Mutating a minibinder against an HTH hxlR-type protein

The target is an HTH hxlR-type domain-containing protein from unclassified Euryarchaeota.

Target sequence: MKAEFVELIGKQHTLRVLFTLRVTGPQRFGELQKALGMNPAQLDRALKWLQERVYILAKTMPKRGHSVVVTYELGRRGAAFLDAFDSFVQGADKRRDVLGERPVQELVTLAA

Starting binder: MDKEELLEALVETIVNHEFEDEEDLEMYLMAYLAAGIFIGKLDPREAKRVLMDDEEAKRKLYENSPEAEEIAEAMVEELERQ

Computed backbone of the complex, before any changes:
């Protein structure tokens, strides 16, 4: 079986969700679905997986006179995970610059 | 980046990291393995072997968890299942 990098954290969707939330800030389910092009079942599984491990937080905000709004945001652990991820990538990028290869940071952007 | 350089970067990253506790070790090890797979298709099984074979990296991991090898094995199994 090929261990594609994006399947590392629950079929690559979890990593895409994390990067998206870091860039956008808090998002509702529908906003994430549109931004990521994921079907509802995929996104729901990714969000549950991330929530269970406290990489993201689900916040409930009351709307005036109506239902509540649930938003998802990057948690402290999720931010630390992405910082570690980026730090390793940046270290590899420095080695590539010395060798004249394509910047690794560009590849990280493409995966997001 | 070739595979050997990526494995060397992983070892150096682990050796230089100041982990706070076992939970911290689990998160950062997974993050570094994920990044390595992402940028160079790092083989998780080989990464574990290299970390356990390097005296300094191995010591660093065991300082933070007496179960370091079992933790690394669980991560490898999870990454290979994906």
């Amino acid at each position: 079986m090929k261990a594609e990098f994006v399947e590392l954290i629950g079929k690559q969707h979890t990593l895409r969700v994390l990067f998206t939330l870091r860039v956008t800030g808090p998002q509702r389910f529908g906003e994430l679905q549109k931004a990521l092009g994921m079907n509802p079942a995929q996104l729901d599984r990714a969000l549950k997986w991330l929530q269970e491990r406290v990489y993201i937080l689900a916040k409930t905000m009351p709307k005036r006179g109506h239902s509540v709004v649930v938003t998802y945001e990057l948690g402290r652990r999720g931010a630390a995970f992405l910082d570690a991820f980026d730090s390793f990538v940046q270290g590899a990028d420095k080695r590539r610059d010395v060798l004249g290869e394509r910047p690794v940071q560009e590849l990280v952007t493409l995966a997001a | 980046m070739d595979k050997e350089e990526l494995l060397e970067a992983l070892v150096e990253t682990i050796v230089n990291h100041e982990f706070e506790d076992e939970e911290d070790l689990e998160m950062y090890l997974m993050a570094y393995l994920a990044a390595g797979i992402f940028i160079g298709k790092l083989d998780p099984r080989e990464a574990k072997r290299v970390l356990m074979d390097d005296e300094e990296a191995k010591r660093k991991l065991y300082e933070n968890s007496p179960e370091a090898e079992e933790i690394a094995e669980a991560m490898v199994e999870e990454l290979e299942r994906q």

All structures and outcomes here are computed predictions, untested by experiment.

Mutant 1. Problem: How does the starting binder, the current lead, fare with isoleucine in place of Tyr28, glycine in place of Ala31 and glutamine in place of Leu79? Solution: Predicted affinity falls, and no reliable pose emerges. Tyr28 and Ala31 originally rest on target Ala84 and Phe81, while Leu79 lacks a steady partner. Glycine may loosen both packing and helix.

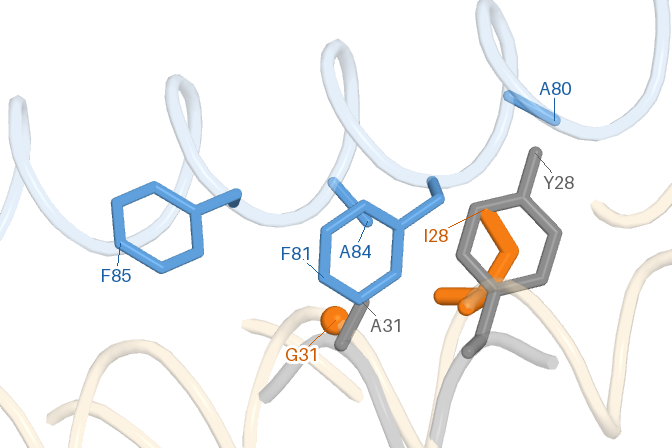
Gly31 and Ile28 near target Phe81 and Ala84, with old side chains gray, new ones orange and target residues blue. These views use one predicted model apiece and draw its polar contacts as dashes; the text follows the consensus of the predictions, so the two can differ.

Mutant 2. Problem: What about methionine in place of Ala31, alanine in place of Gly36 and methionine in place of Arg81? Solution: The modelled interaction gets much weaker, leaving the binder's placement uncertain. Ala31 meets target Phe81 and Gly36 grazes target Phe88, so larger residues may crowd these rings. Arg81 has no consistent contact to lose.

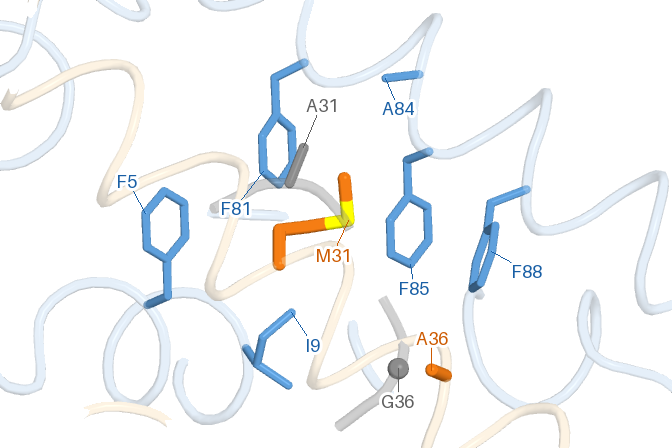
Met31 and Ala36 near target Phe81, Phe85 and Phe88.

Mutant 3. Problem: What follows from methionine in place of Leu10 and tryptophan in place of Ile37? Solution: Predicted affinity is far lower, with no dependable pose. Leu10 normally leans on target Phe88, while Ile37 makes no steady contact. Either altered packing or tryptophan's bulk could be responsible.

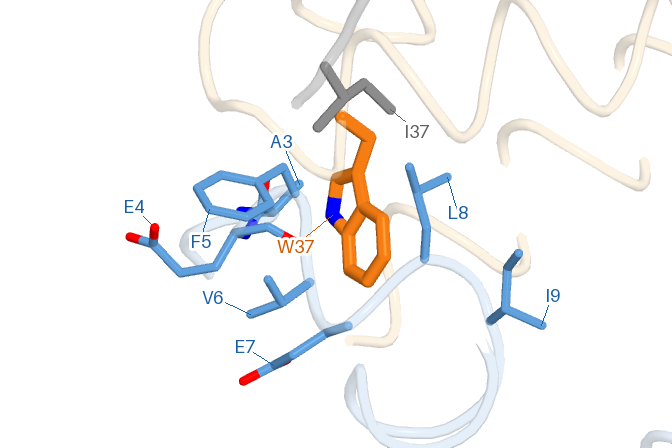
Trp37, overlaid on the lead's pose, near target Phe5, Leu8 and Ile9.

Mutant 4. Problem: How do serine in place of Tyr32, proline in place of Ala35 and asparagine in place of Leu79 perform? Solution: They are strongly disfavored by the calculation, which cannot place the binder confidently. Tyr32 and Ala35 together cover target Ala84, Phe85 and Phe88 in the lead. Serine removes an aromatic surface, and proline probably distorts the helix.

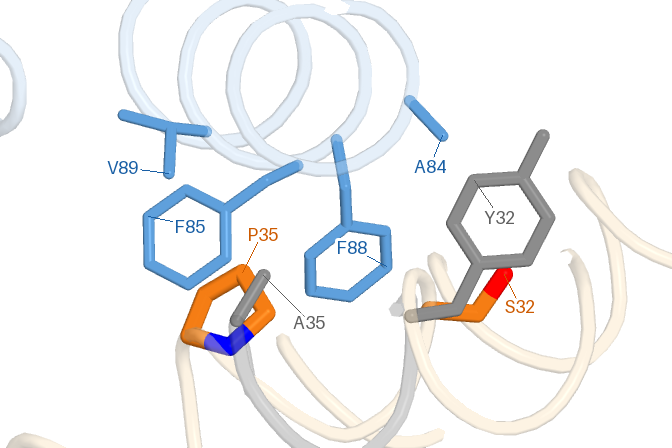
Pro35 and Ser32, overlaid on the lead's pose, near target Phe85 and Phe88.

Mutant 5. Problem: What happens with lysine in place of Ala31 and isoleucine in place of Ala35? Solution: Predicted affinity falls sharply, and the pose becomes unreliable. The alanines fit against target Phe81, Phe85 and Phe88, a greasy surface that may accept neither a buried charge nor extra branching.

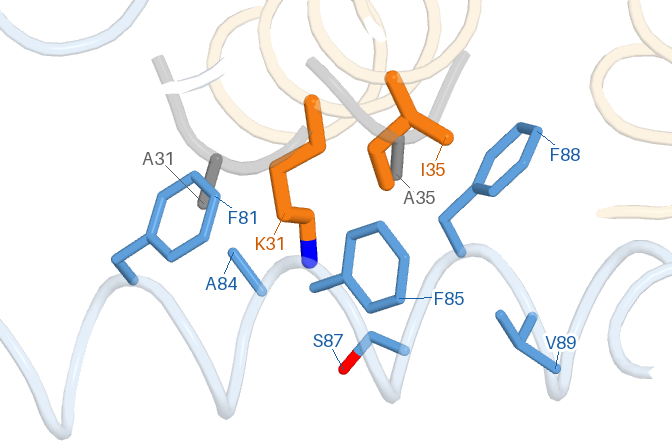
Ile35 and Lys31 near target Phe81, Phe85 and Phe88.

Mutant 6. Problem: What does valine in place of both Met27 and Ala31 do? Solution: It is predicted to diminish binding greatly, with no trustworthy pose. Met27 reaches target Tyr55, Arg77 and Phe81 in the lead, sharing that ring with Ala31. Valine lacks methionine's reach and suits helices less well than either original, which may explain the loss.

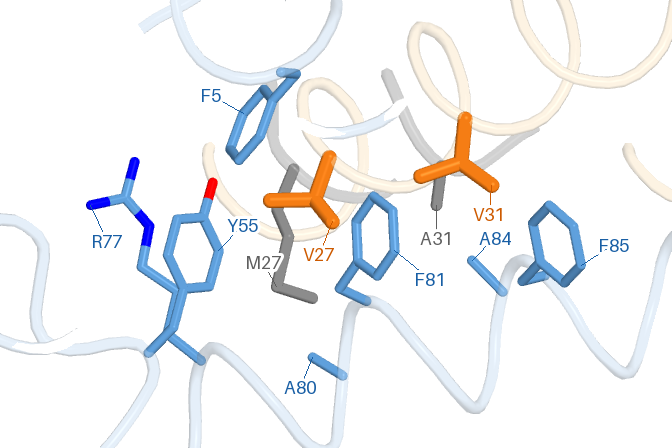
Val27 and Val31 near target Tyr55, Arg77 and Phe81.

Mutant 7. Problem: How about methionine in place of Leu10 with phenylalanine in place of Leu79? Solution: The modelled interaction gets far weaker, and its geometry is uncertain. Of these leucines, only Leu10 steadily touches the target, at Phe88. Met10 also appears in mutant 3, making it a suspect, but it is not isolated in either.

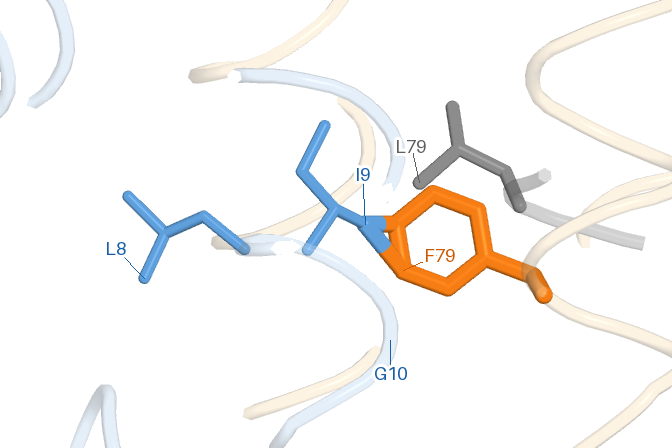
Phe79 near target Leu8, Ile9 and Gly10.

Mutant 8. Problem: What comes of lysine in place of Glu12 and arginine in place of Lys41? Solution: Predicted affinity is lower, without a reliable pose, so the starting binder remains the current lead. Its Glu12 brushes target Arg95, which a lysine might repel. Lys41 sits in a loop with no regular partner.

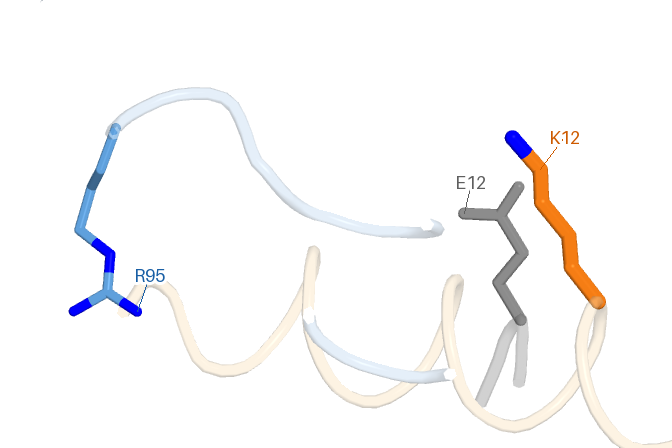
Lys12 near target Arg95.

Mutant 9. Problem: What about serine in place of Met30 and leucine in place of Ala34, both in the second helix? Solution: Predicted affinity rises sharply, making this the current lead. Ala34 meets only target Phe85, whereas Leu34 also reaches Ile9, Leu15 and Phe81. Met30 skims target Phe81, whereas Ser30 settles against Phe5 and Ile9. Leucine plausibly fills a hydrophobic hollow while serine makes room, though their contributions cannot be separated.

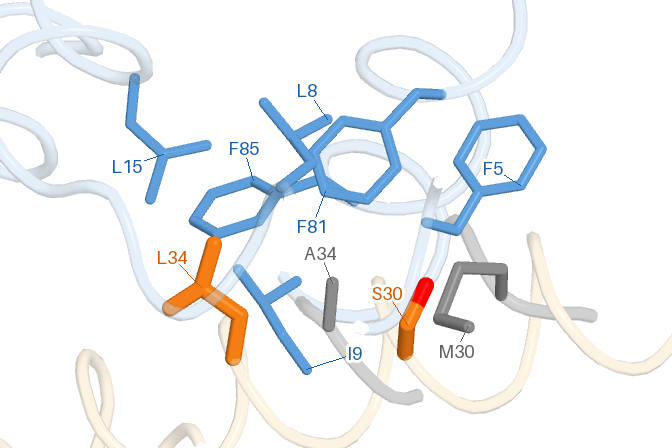
Leu34 and Ser30 near target Phe5, Ile9, Leu15, Phe81 and Phe85.

Mutant 10. Problem: How do methionine in place of Leu6 and leucine in place of Gln82 fare? Solution: The pair is heavily disfavored by the calculation. Met6 keeps the contact with target Phe88, but Leu82 gives up glutamine's hydrogen bond to the target's Ile9 backbone and its contact with Gln12. Binder Met75 also leaves Ile9. A polar tip may suit that exposed backbone better.

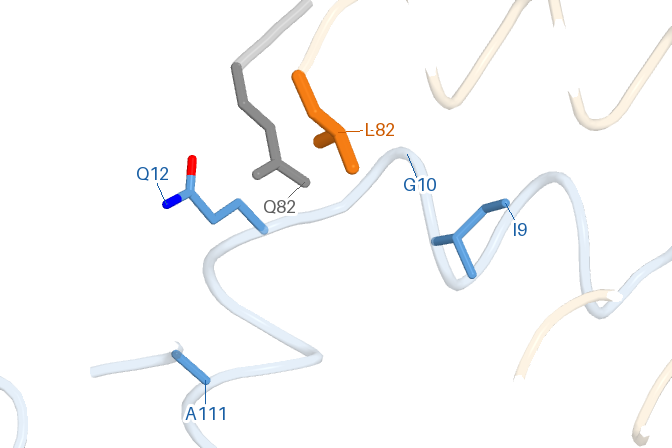
Leu82 near target Ile9, Gly10 and Gln12.

Mutant 11. Problem: What happens with phenylalanine in place of Met1 and arginine in place of Glu67? Solution: Predicted affinity is about the same, and the lead stands. Phe1 keeps target Ala92 and Arg96 and adds Asp93, while position 67 stays unengaged. Binder Glu5 gains a salt bridge to target Arg96, but binder Leu6 leaves target Phe88, so gains and losses may cancel.

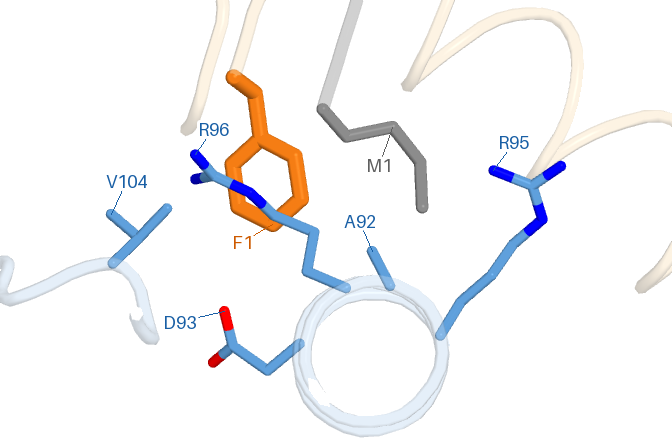
Phe1 near target Ala92, Asp93 and Arg96.

Mutant 12. Problem: What do glutamine in place of Glu12 and leucine in place of Ala35 bring? Solution: The modelled interaction gets weaker. Neutral Gln12 loses the lead's salt bridge to target Arg95. Leu35 still meets target Phe85 and Phe88, but binder Leu6 and Ala9 come off Phe88, suggesting that added bulk displaces the first helix.

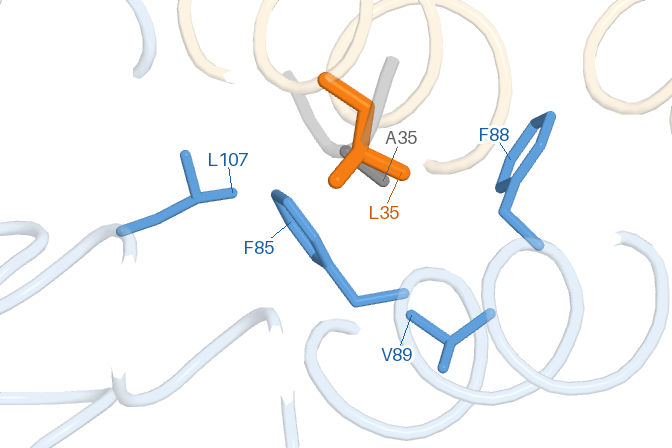
Leu35 near target Phe85, Phe88 and Val89.

Mutant 13. Problem: How about phenylalanine in place of Tyr32 and leucine in place of Phe38? Solution: Predicted affinity is essentially unchanged, and neither mutation is kept. Position 32 holds target Phe88 without its hydroxyl. Position 38 trades target Glu106, Leu107 and Leu110 for Phe85, apparently an even exchange.

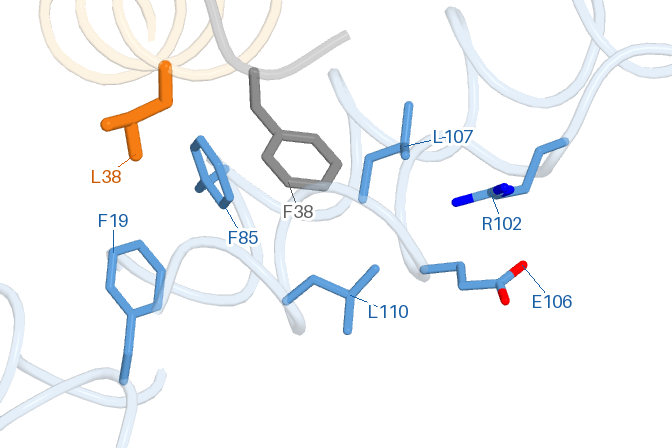
Leu38 near target Phe85, Glu106, Leu107 and Leu110.

Mutant 14. Problem: What follows from tyrosine in place of both Ser30 and Ile37, plus threonine in place of Gln82? Solution: Predicted affinity falls steeply, and no convincing pose remains. Tyrosine may not fit where Ser30 meets target Phe5 and Ile9, and threonine may be too short for Gln82's hydrogen bond. Ile37 has no steady contact to help interpret its replacement.

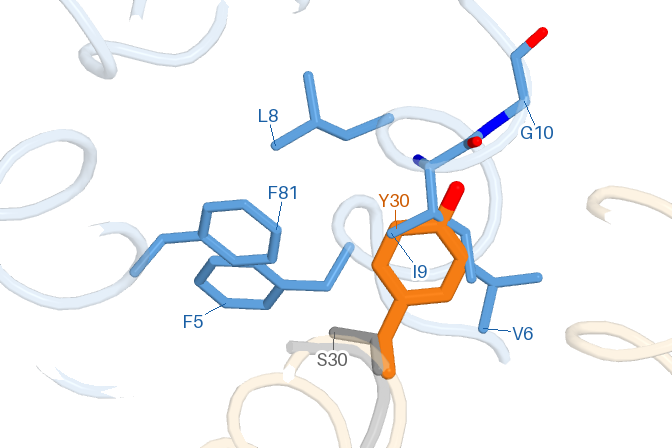
Tyr30, overlaid on the lead's pose, near target Phe5, Ile9 and Phe81.

Mutant 15. Problem: How do tyrosine in place of Ala9 and isoleucine in place of Met75 perform? Solution: They are predicted to boost binding, and both enter the current lead. Tyr9 retains target Phe88 and Arg95 and adds Gly91 and Ala92, small residues that probably leave a shelf for its ring. Ile75 keeps target Val6 but releases Ile9, which binder Glu78 now touches. Neither mutation can claim sole credit.

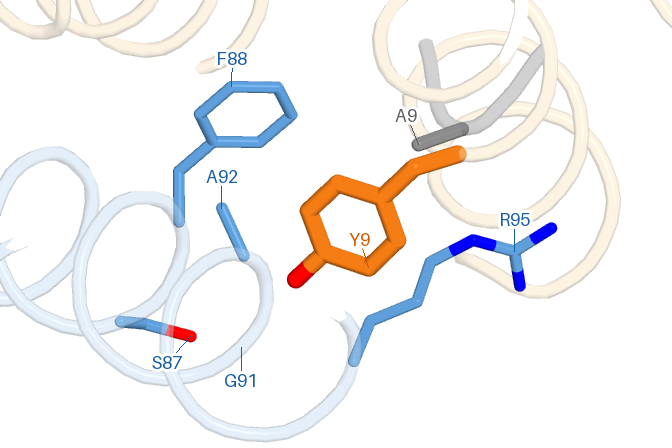
Tyr9 near target Phe88, Gly91, Ala92 and Arg95.

Mutant 16. Problem: What about tryptophan in place of Tyr9, methionine in place of Glu23 and alanine in place of Glu26? Solution: Predicted affinity is much lower. Trp9 preserves tyrosine's contacts and adds a hydrogen bond to the target's Phe88 backbone, so the lost glutamates seem likelier causes. Met23 forfeits a salt bridge to target Arg77. Ala26 loses hydrogen bonds to the backbone of target Glu4, Phe5 and Val6, the start of a helix, where free amide groups typically welcome a carboxylate.

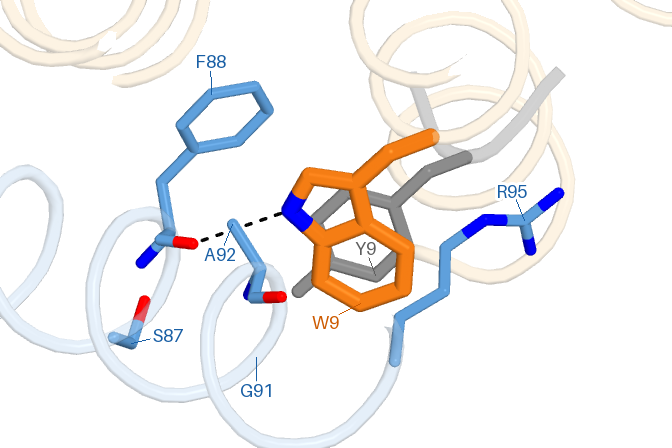
Trp9 near target Phe88, Gly91, Ala92 and Arg95.

Mutant 17. Problem: What do phenylalanine in place of Tyr32 and leucine in place of Phe38 do in the current lead? Solution: This time the modelled interaction gets much weaker. Phe32 keeps target Phe88, and Leu38 keeps target Phe85 while adding Val108. Binder Met1 and Leu6 lose target Arg96 and Phe88, respectively, but other contacts form. These shifts do not clearly explain the contrast with mutant 13, though the surrounding sequence appears to matter.

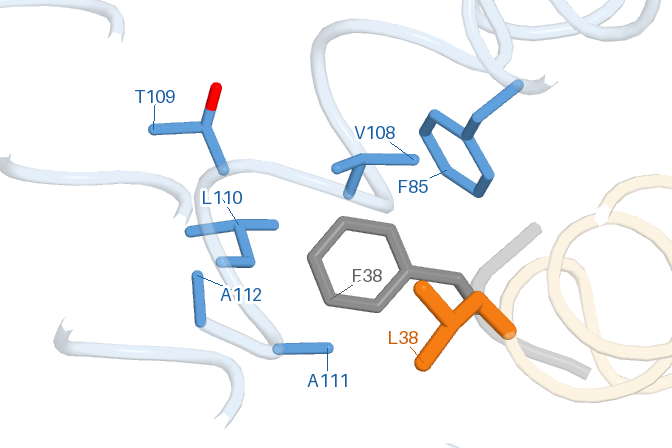
Leu38 near target Phe85 and Val108.

Mutant 18. Problem: What comes of valine in place of both Tyr28 and Glu78, with tyrosine in place of Ala74? Solution: Predicted affinity is higher, and this becomes the current lead. Tyr74 extends alanine's contact with target Val6 to Ala3. Val78 keeps target Val6 and Ile9, dropping Gly10, and may match that nonpolar patch better than glutamate. Val28 releases target Ala84, which binder Tyr32 takes up, while binder Tyr9 gains a hydrogen bond to the target's Phe88 backbone.

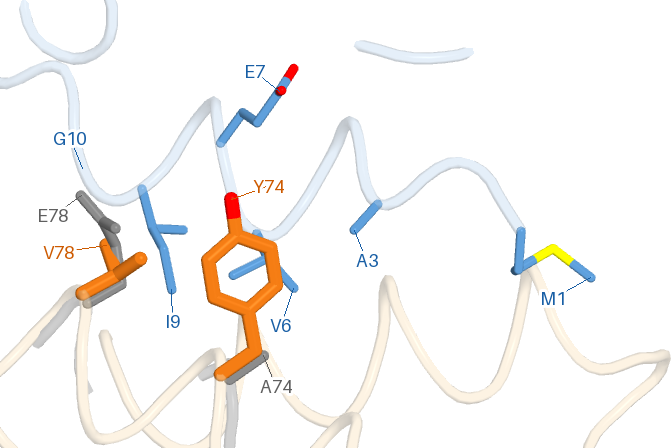
Val78 and Tyr74 near target Ala3, Val6 and Ile9.

Mutant 19. Problem: How do glycine in place of Leu10 and tyrosine in place of Glu26 fare? Solution: They are predicted to diminish binding. Gly10 loses target Phe88, as does binder Leu6. Tyr26 lies against target Lys2, Ala3 and Val6 but lacks glutamate's backbone hydrogen bonds. Either loss could account for the result.

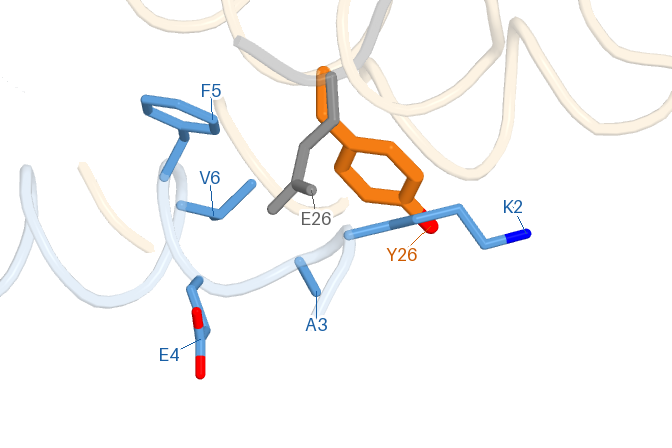
Tyr26 near target Lys2, Ala3 and Val6.

Mutant 18 is the best design overall, with a confidently modelled interface and far higher predicted affinity than the start. It carries Tyr9, Val28, Ser30, Leu34, Tyr74, Ile75 and Val78.

Final binder: MDKEELLEYLVETIVNHEFEDEEDLEMVLSAYLLAGIFIGKLDPREAKRVLMDDEEAKRKLYENSPEAEEIAEYIVEVLERQ

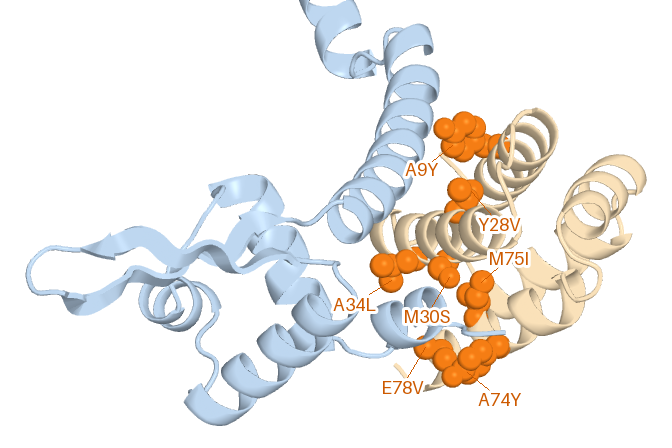
The final complex, with the target pale blue, the binder pale orange and side chains that differ from the start as orange spheres.

The predictions favor a closely fitted hydrophobic face over target Phe81, Phe85 and Phe88. On the binder's second helix, that means nonpolar Met27, Leu34 and Ile39 and aromatic Tyr32 and Phe38, interspersed with small residues at 30, 31 and 35. Leu6, Leu10 and a ring at position 9 cover target Phe88 from the first helix, while binder Tyr74, Ile75, Val78 and Leu79 cover the nonpolar patch around target Val6 and Ile9.

At the edges, they favor binder glutamates at 12 and 23, facing target Arg95 and Arg77, and at 26, capping the target's first helix. Because mutations come in groups, the warnings are inferences: avoid bulk at binder positions 30, 31 and 35, charge against the aromatic patch, new glycines or prolines in the contacting helices, and removal of those glutamates or Gln82. A mutation pair that looks neutral in one lead needs recalculating in the next.